The target is isochorismate-pyruvate lyase from unclassified Caldilineaceae.

Target sequence: MPDPQNCKSLGEVRSEIDRLDRSLIAAISQRQEYVYAAAGFKRNEEQVHARERQRSMLAARRQWAEAEGVDPDLIESLFRKLVDHFIRAEMSVFSAKNSADQGDASSPTTTRAVAGGRSKSVDS

Starting minibinder: GLSIEEILEILRELSAEDKIRVAEILFEIVDEMEENGPNATDEEYLDEIDEGRWIAYELAEEAIAEAAQ

Computed backbone of the complex, before any changes:
Amino acid sequence: MPDPQNCKSLGEVRSEIDRLDRSLIAAISQRQEYVYAAAGFKRNEEQVHARERQRSMLAARRQWAEAEGVDPDLIESLFRKLVDHFIRAEMSVFSAKNSADQGDASSPTTTRAVAGGRSKSVDS
Amino acid sequence: GLSIEEILEILRELSAEDKIRVAEILFEIVDEMEENGPNATDEEYLDEIDEGRWIAYELAEEAIAEAAQ
Repeated sequence: MPDPQNCKSLGEVRSEIDRLDRSLIAAISQRQEYVYAAAGFKRNEEQVHARERQRSMLAARRQWAEAEGVDPDLIESLFRKLVDHFIRAEMSVFSAKNSADQGDASSPTTTRAVAGGRSKSVDS
Repeated sequence: GLSIEEILEILRELSAEDKIRVAEILFEIVDEMEENGPNATDEEYLDEIDEGRWIAYELAEEAIAEAAQ
């Protein structure tokens, strides 16, 4: 296991931070694929309001943050931004689909939007 | 006047397309409110922004779930 105390240079520390940051980005991408997959199962489950679901999800993330020694307010803010971003991305795909709904509504664009480059370009 | 719950119940009867339009409008409103710096520290103002976002999220999620069926 990498340990900051065992790094021999600033370059080694920066390399480990880069590795961790890449892992975070990959996890965000994979997370969104599972969120999208969950939509397919909602046809067979009781309706859950988005407000209630999001509140419960954020409360859990805050508890996990405390267990890891990370500021729960920071982690909540991070997950609020993730949810806000991806809901808006899905709305954009939905709206584009409805505008083009004259002859061909079938498109894998919804799946691509979950993994879309919009999230990559927004941070600058 | 109508309660927030009564308003949401009325909005839920909208088509998926109309729910998305309302959610888009709500996002435009709350985004402008958030960018309005003079009220950024007012708790009541910030609560209103957050409430608008929650309503928009709910409408959008309902519409997307309905369309995925």

Nothing here is measured in the lab: all structures and effects on binding are computed predictions.

Is the binder variant E5->D/E51->D predicted to retain, exceed or fall short of the binding of the starting design? It exceeds it and becomes the parent, the design on which the next step builds. Neither glutamate has a steady partner. In helix 1, D5 rests against target H49 and hydrogen-bonds to the backbone of target A50; in helix 3, D51 forms a salt bridge with target R51. The shorter acids probably place their charges better, though neither swap is tested alone.

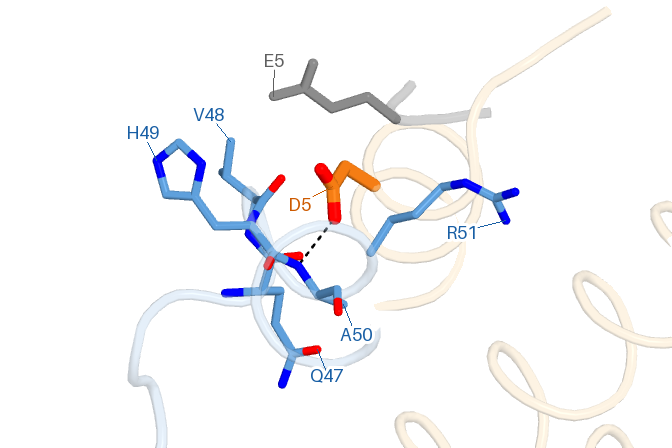
E5->D near target H49, A50 and R51, with the old binder laid onto the new pose, the old side chain gray, the new one orange and target residues blue. The close-ups each come from a single predicted structure, whose polar contacts are dashed; only those that persist from model to model count as bonds in the text.

Can E61->Q/E62->K out-bind the parent in the model? No, it roughly ties, and the parent stays. In helix 3, Q61 touches target I87 just as the glutamate does. K62, replacing an unengaged acid, meets target Q47 and hydrogen-bonds to the target backbone at K42, R43 and E45. Added contacts need not mean a better design.

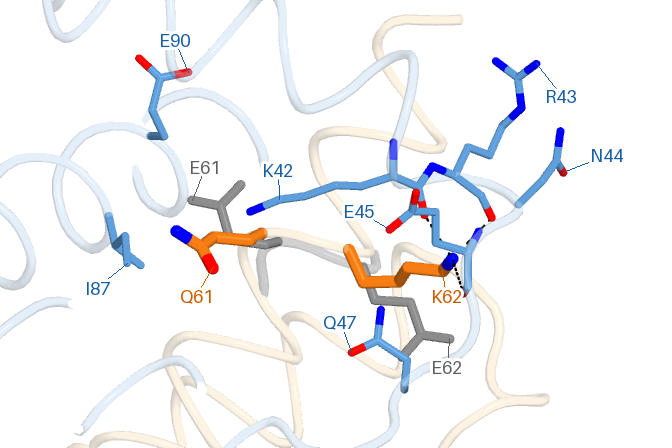
E61->Q/E62->K with target K42, R43, E45, Q47 and I87.

What is the computed verdict on D51->Y/E61->M? Highly detrimental, so both swaps are dropped. These helix 3 changes remove the acid paired with target R51 and the one lying against target I87. The variant cannot be placed reliably on the target, so lost charge pairing is only a possible cause.

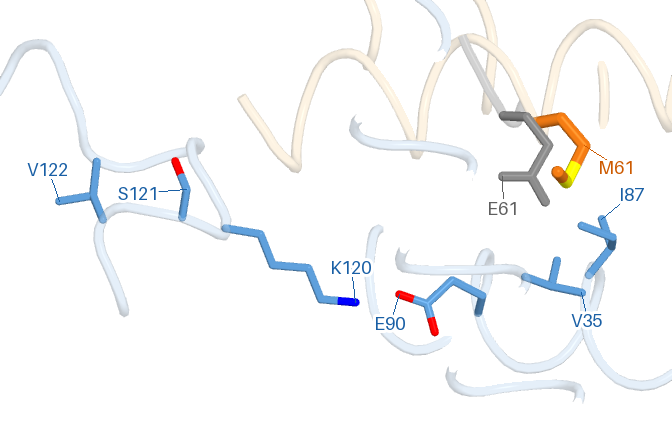
E61->M with target V35, I87 and E90.

How is D5->E/D50->N expected to fare against the target compared with the parent? It fares worse and is set aside. The longer E5 lets go of target H49 and A50, while neutral N50 in helix 3 only grazes target R80, where the aspartate makes a salt bridge. Either loss could explain the result.

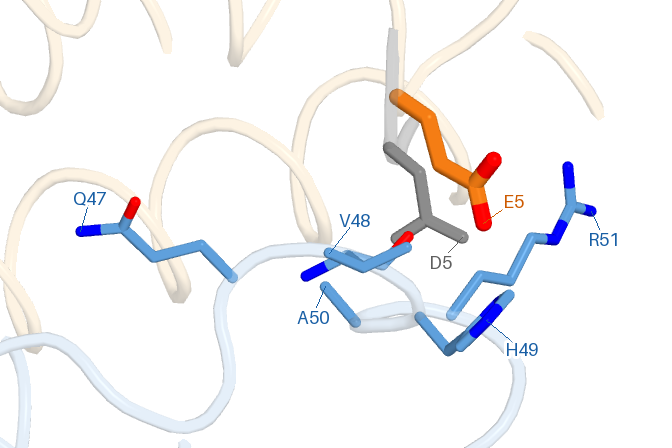
D5->E with target H49, A50 and R51.

What does F27->L/A65->W do to predicted affinity? It raises it, and both swaps are kept. L27 in helix 2 preserves the phenylalanine's contacts with target R88 and M91. Late in helix 3, A65 hardly reaches the target, whereas W65 lies across its A39, G40 and R43. Binder E62 also gains a salt bridge to that arginine. A broad ring plausibly suits the surface left open by alanine and glycine, although the leucine may contribute too.

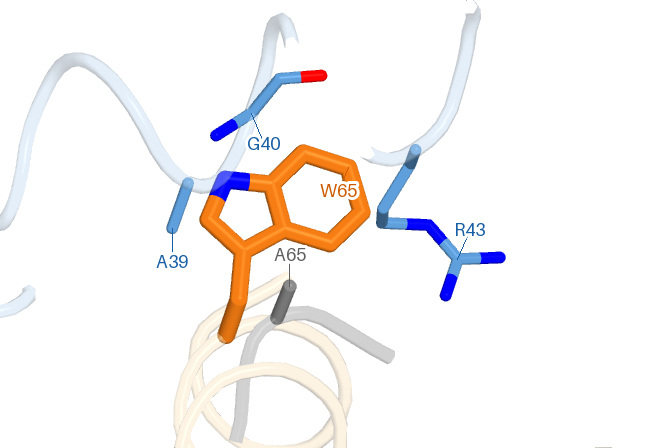
A65->W with target A39, G40 and R43.

Say we put I4->A/D47->E into the binder: gain, loss or no real change in modelled binding? A gain, giving a new parent. A4 in helix 1 still touches target R51. In helix 3, E47 turns a marginal contact with target R55 into a salt bridge, presumably through its extra reach. The surrounding network grows too, as binder D50 pairs with target R51 and binder D51 with target R55.

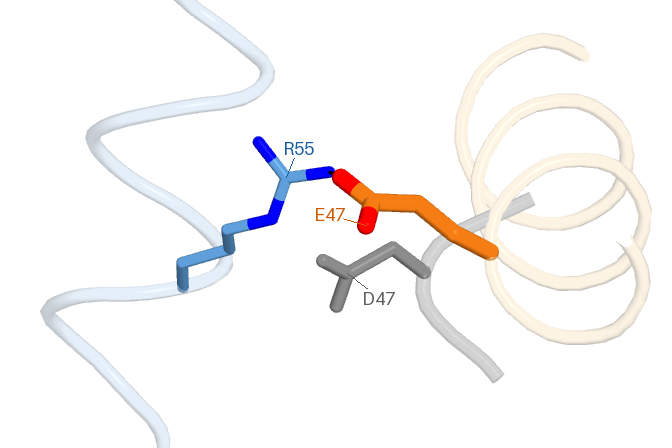
D47->E with target R55.

Does Y57->F/E66->P retain, exceed or fall short of the parent's predicted binding? It falls far short and is discarded. F57 still sits against target V83, D84 and I87 but lacks the hydroxyl that bonds to D84. P66 gives up a salt bridge to target R43 and may distort the end of helix 3. The binder shifts, and its A4 and D5 lose contacts as well.

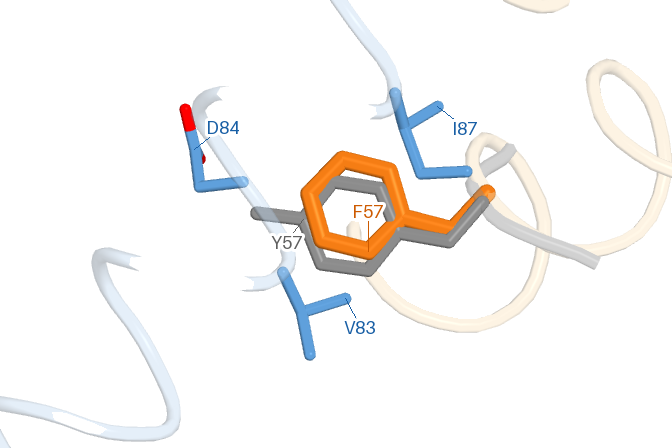
Y57->F with target V83, D84 and I87.

Can D5->E/L27->F be expected to out-bind the parent? No, it falls short by a wide margin, and the parent stands. Both swaps restore starting residues. F27 adds target I87 to the leucine's contacts, but E5 keeps only a touch on target R51, losing the aspartate's hydrogen bonds to the target backbone at A50 and R51. This second setback involving E5 suggests that length matters here even when charge is unchanged.

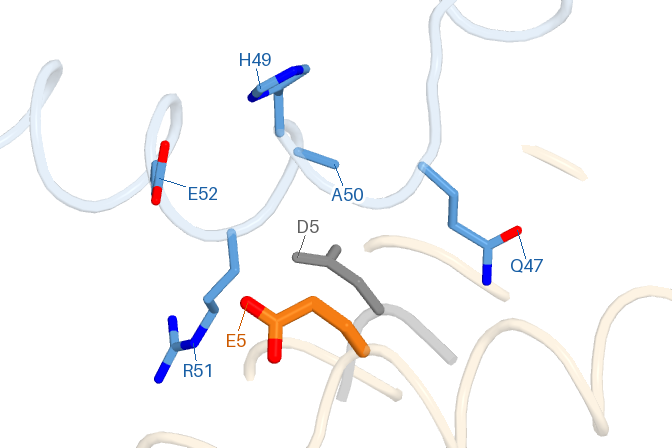
D5->E with target H49, A50, R51 and E52.

What is the predicted verdict on A4->E/E17->N? Detrimental, so neither swap is kept. Both positions hold their earlier contacts, while E4 adds a salt bridge to target R51 and N17, beside target F94, adds a hydrogen bond to target N98. However, binder D50 and W54 lose their hold on target R51. The new acid may compete for an arginine that is already well used.

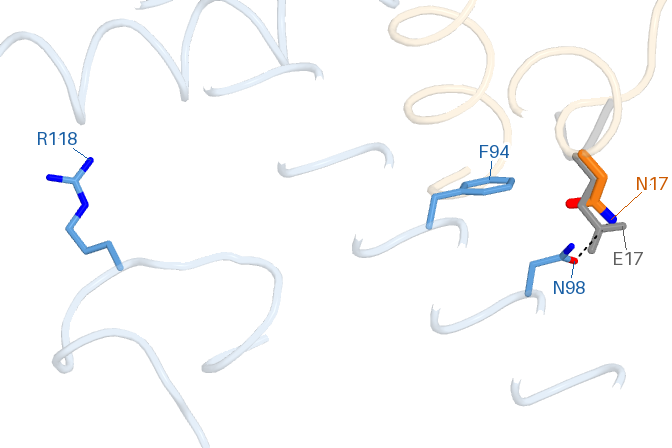
E17->N with target F94 and N98.

How does R21->Y/A23->P fare against the parent in the model? Far worse, and it is dropped. In the parent, R21 has no lasting target contact and A23 only brushes target M91. The variant has no dependable pose to interpret, but a proline inside helix 2 probably disrupts its backbone hydrogen bonding.

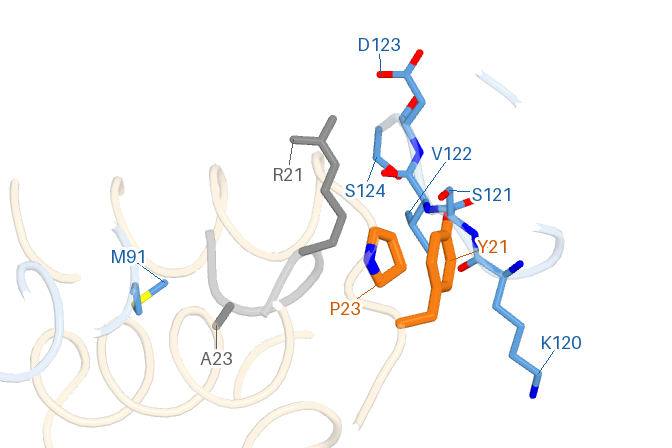
R21->Y/A23->P near target M91, with the variant laid onto the parent's pose.

What does R21->Q/A60->L do to computed affinity? It reduces it sharply, leaving the parent in place. R21 has no steady partner to lose, whereas A60 in helix 3 sits against target M91. Leucine may be too bulky for that spot, but without a trustworthy pose this remains an inference.

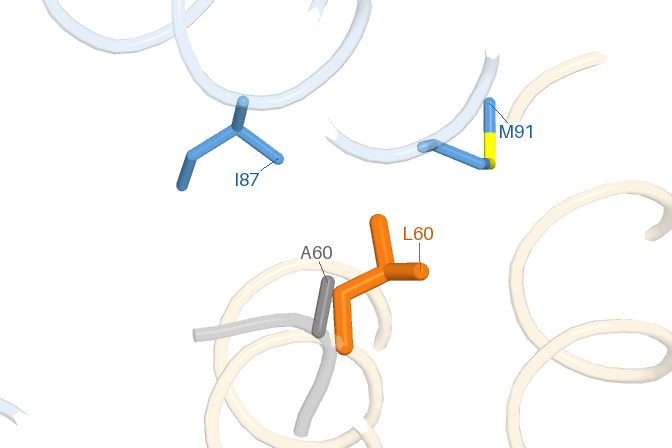
A60->L with target I87 and M91.

Suppose the binder carries D50->Y/W54->N: is the prediction gain, loss or no real change? A large loss, so this step is rejected. In helix 3, Y50 touches target R80 but cannot replace the aspartate's salt bridges to target R51 and R80. W54 spans target R51, Q54, M57 and V83, while N54 reaches only Q54. Its new hydrogen bond there seems poor compensation for the lost surface and charge.

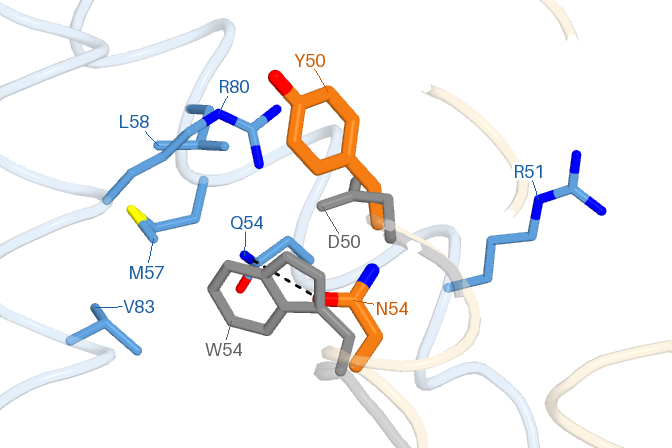
D50->Y/W54->N with target R51, Q54, M57, R80 and V83.

Is R12->P/D31->W/Y57->F predicted to retain, exceed or fall short of the parent's binding? It falls far short and is not adopted. Each helix loses a polar group: R12 hydrogen-bonds to target Q47, D31 pairs with target R88, and the Y57 hydroxyl bonds to target D84. Proline may also disturb helix 1. No reliable complex emerges, and the three effects cannot be separated.

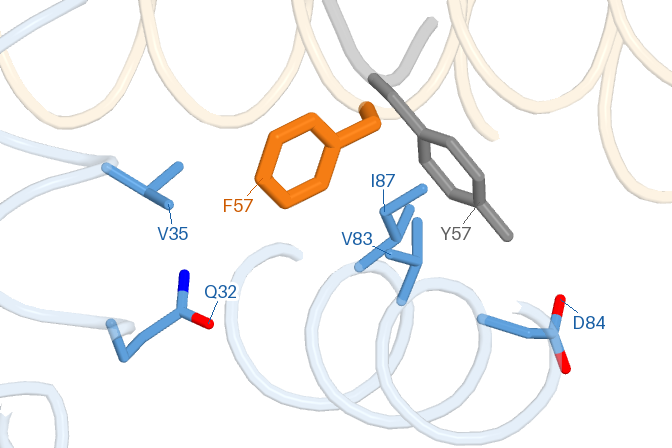
Y57->F with target V83, D84 and I87.

Can A23->L/E58->L out-bind the parent in the prediction? No, it falls far behind, and the parent remains. L23 adds bulk where alanine just skims target M91, and L58 in helix 3 removes an acid that bonds to target K42 and Q54. Crowding and lost polar pairing are both plausible, but there is no convincing pose to check them against.

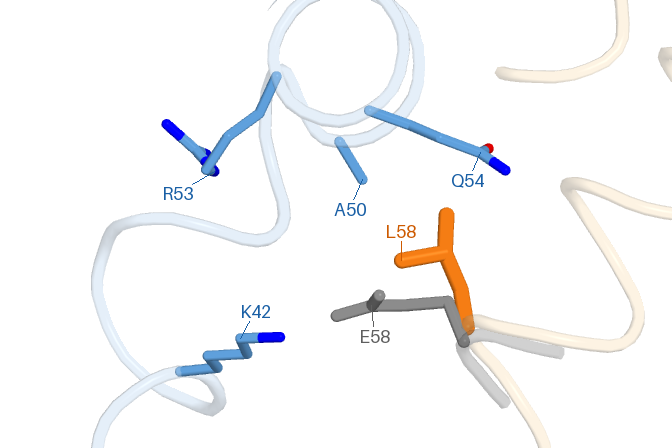
E58->L with target K42, A50, R53 and Q54.

What is the modelled verdict on A4->F/L27->T/E61->Q? Detrimental, so none is carried forward. F4 spreads from target R51 onto target A50 and Q54, but the smaller T27 nearly loses target R88 and M91. Q61 trades a salt bridge with target K42 for a hydrogen bond and moves from target I87 to A39. These changes may outweigh anything the new ring offers.

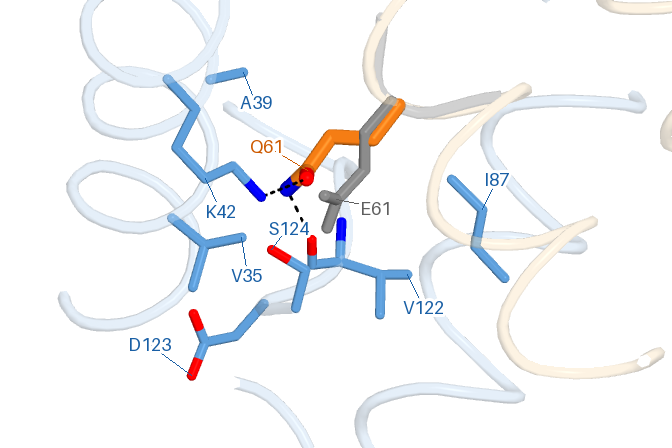
E61->Q with target A39, K42 and I87, the old binder laid onto the new pose.

How is A16->P/E62->D/Q69->N predicted to fare compared with the parent? It fares better and takes its place. D62 forms a salt bridge with target R43, where E62 only grazes target Q47, and the previously unengaged final residue now hydrogen-bonds to target Y36. P16 keeps the alanine's contact with target F94. It lies near the start of helix 2, where proline is generally easier to accommodate than in mid-helix.

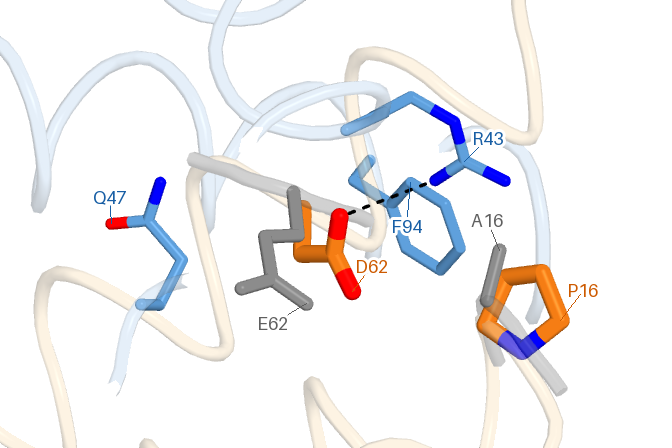
A16->P/E62->D with target R43, Q47 and F94.

What does E13->K/V30->A do to expected affinity? It raises it, and both swaps join the parent. Neither position 13 in helix 1 nor position 30 in helix 2 has a steady target contact before or after. Elsewhere, binder A23 settles against target M91, and binder E61 moves from target A39 to I87. The effect is presumably indirect, as the contacts do not clearly explain it.

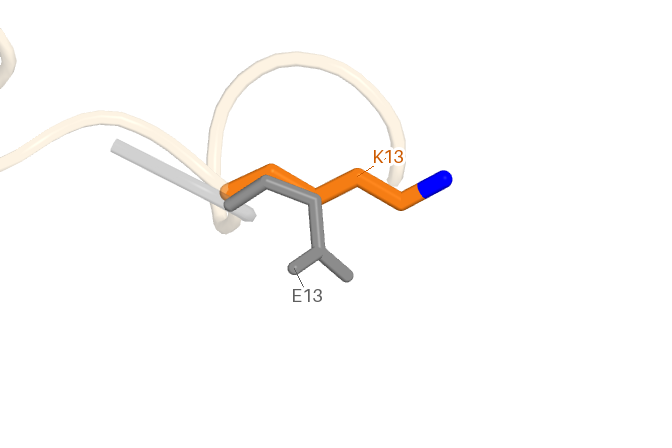
E13->K, with no target residue close enough to be drawn.

Say we build in W54->V/E58->W: gain, loss or no real change in predicted binding? A loss, so the parent is kept. V54 still touches target R51 and Q54 but no longer target A50. W58 abandons a salt bridge with target K42 to lie along target E46, Q47 and A50 and bond to the backbone of target E45. Meanwhile binder D5 loses its backbone hydrogen bonds, suggesting that the new contacts come at the expense of more useful ones.

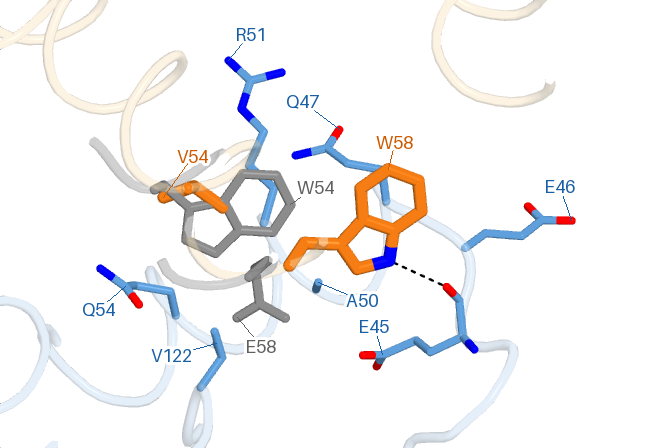
W54->V/E58->W with target E45, E46, Q47, A50, R51 and Q54.

The best design overall is the parent formed by the E13->K/V30->A step. It is predicted to bind far better than the start, and its interface is modelled with confidence.

Final sequence: GLSADEILEILRKLSPEDKIRVAEILLEIADEMEENGPNATDEEYLEEIDDGRWIAYELAEDAIWEAAN

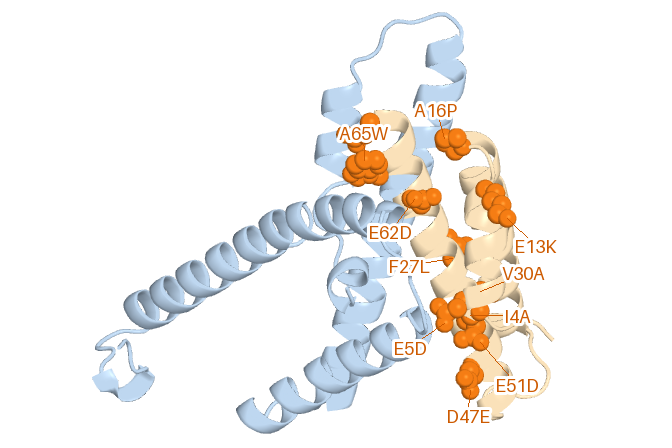
The whole final complex, with the target pale blue, the binder pale orange and side chains that differ from the start as orange spheres.

The predictions favor a binder that meets this target's basic residues with acids of suitable length. Binder E47, D50 and D51 engage the target's R55, R51 and R80; D62 and E66 share target R43; D31 pairs with target R88 and E58 with target K42. At binder position 5, the favored designs use the short aspartate to hold the target backbone at A50 and R51.

They also favor large aromatics along helix 3: W54 against target R51 and Q54, Y57 with its hydroxyl on target D84, and W65 over target A39 and G40. Around target M91, they keep small alanines at binder positions 23 and 60 and leucine at 27, while binder I20 covers target F94.

Because the swaps come in groups, each single preference is an inference. Together, the predictions argue against proline well inside a helix, bulk at positions 23 and 60, removing paired acids, shrinking W54, and new contacts that displace the network around target R51.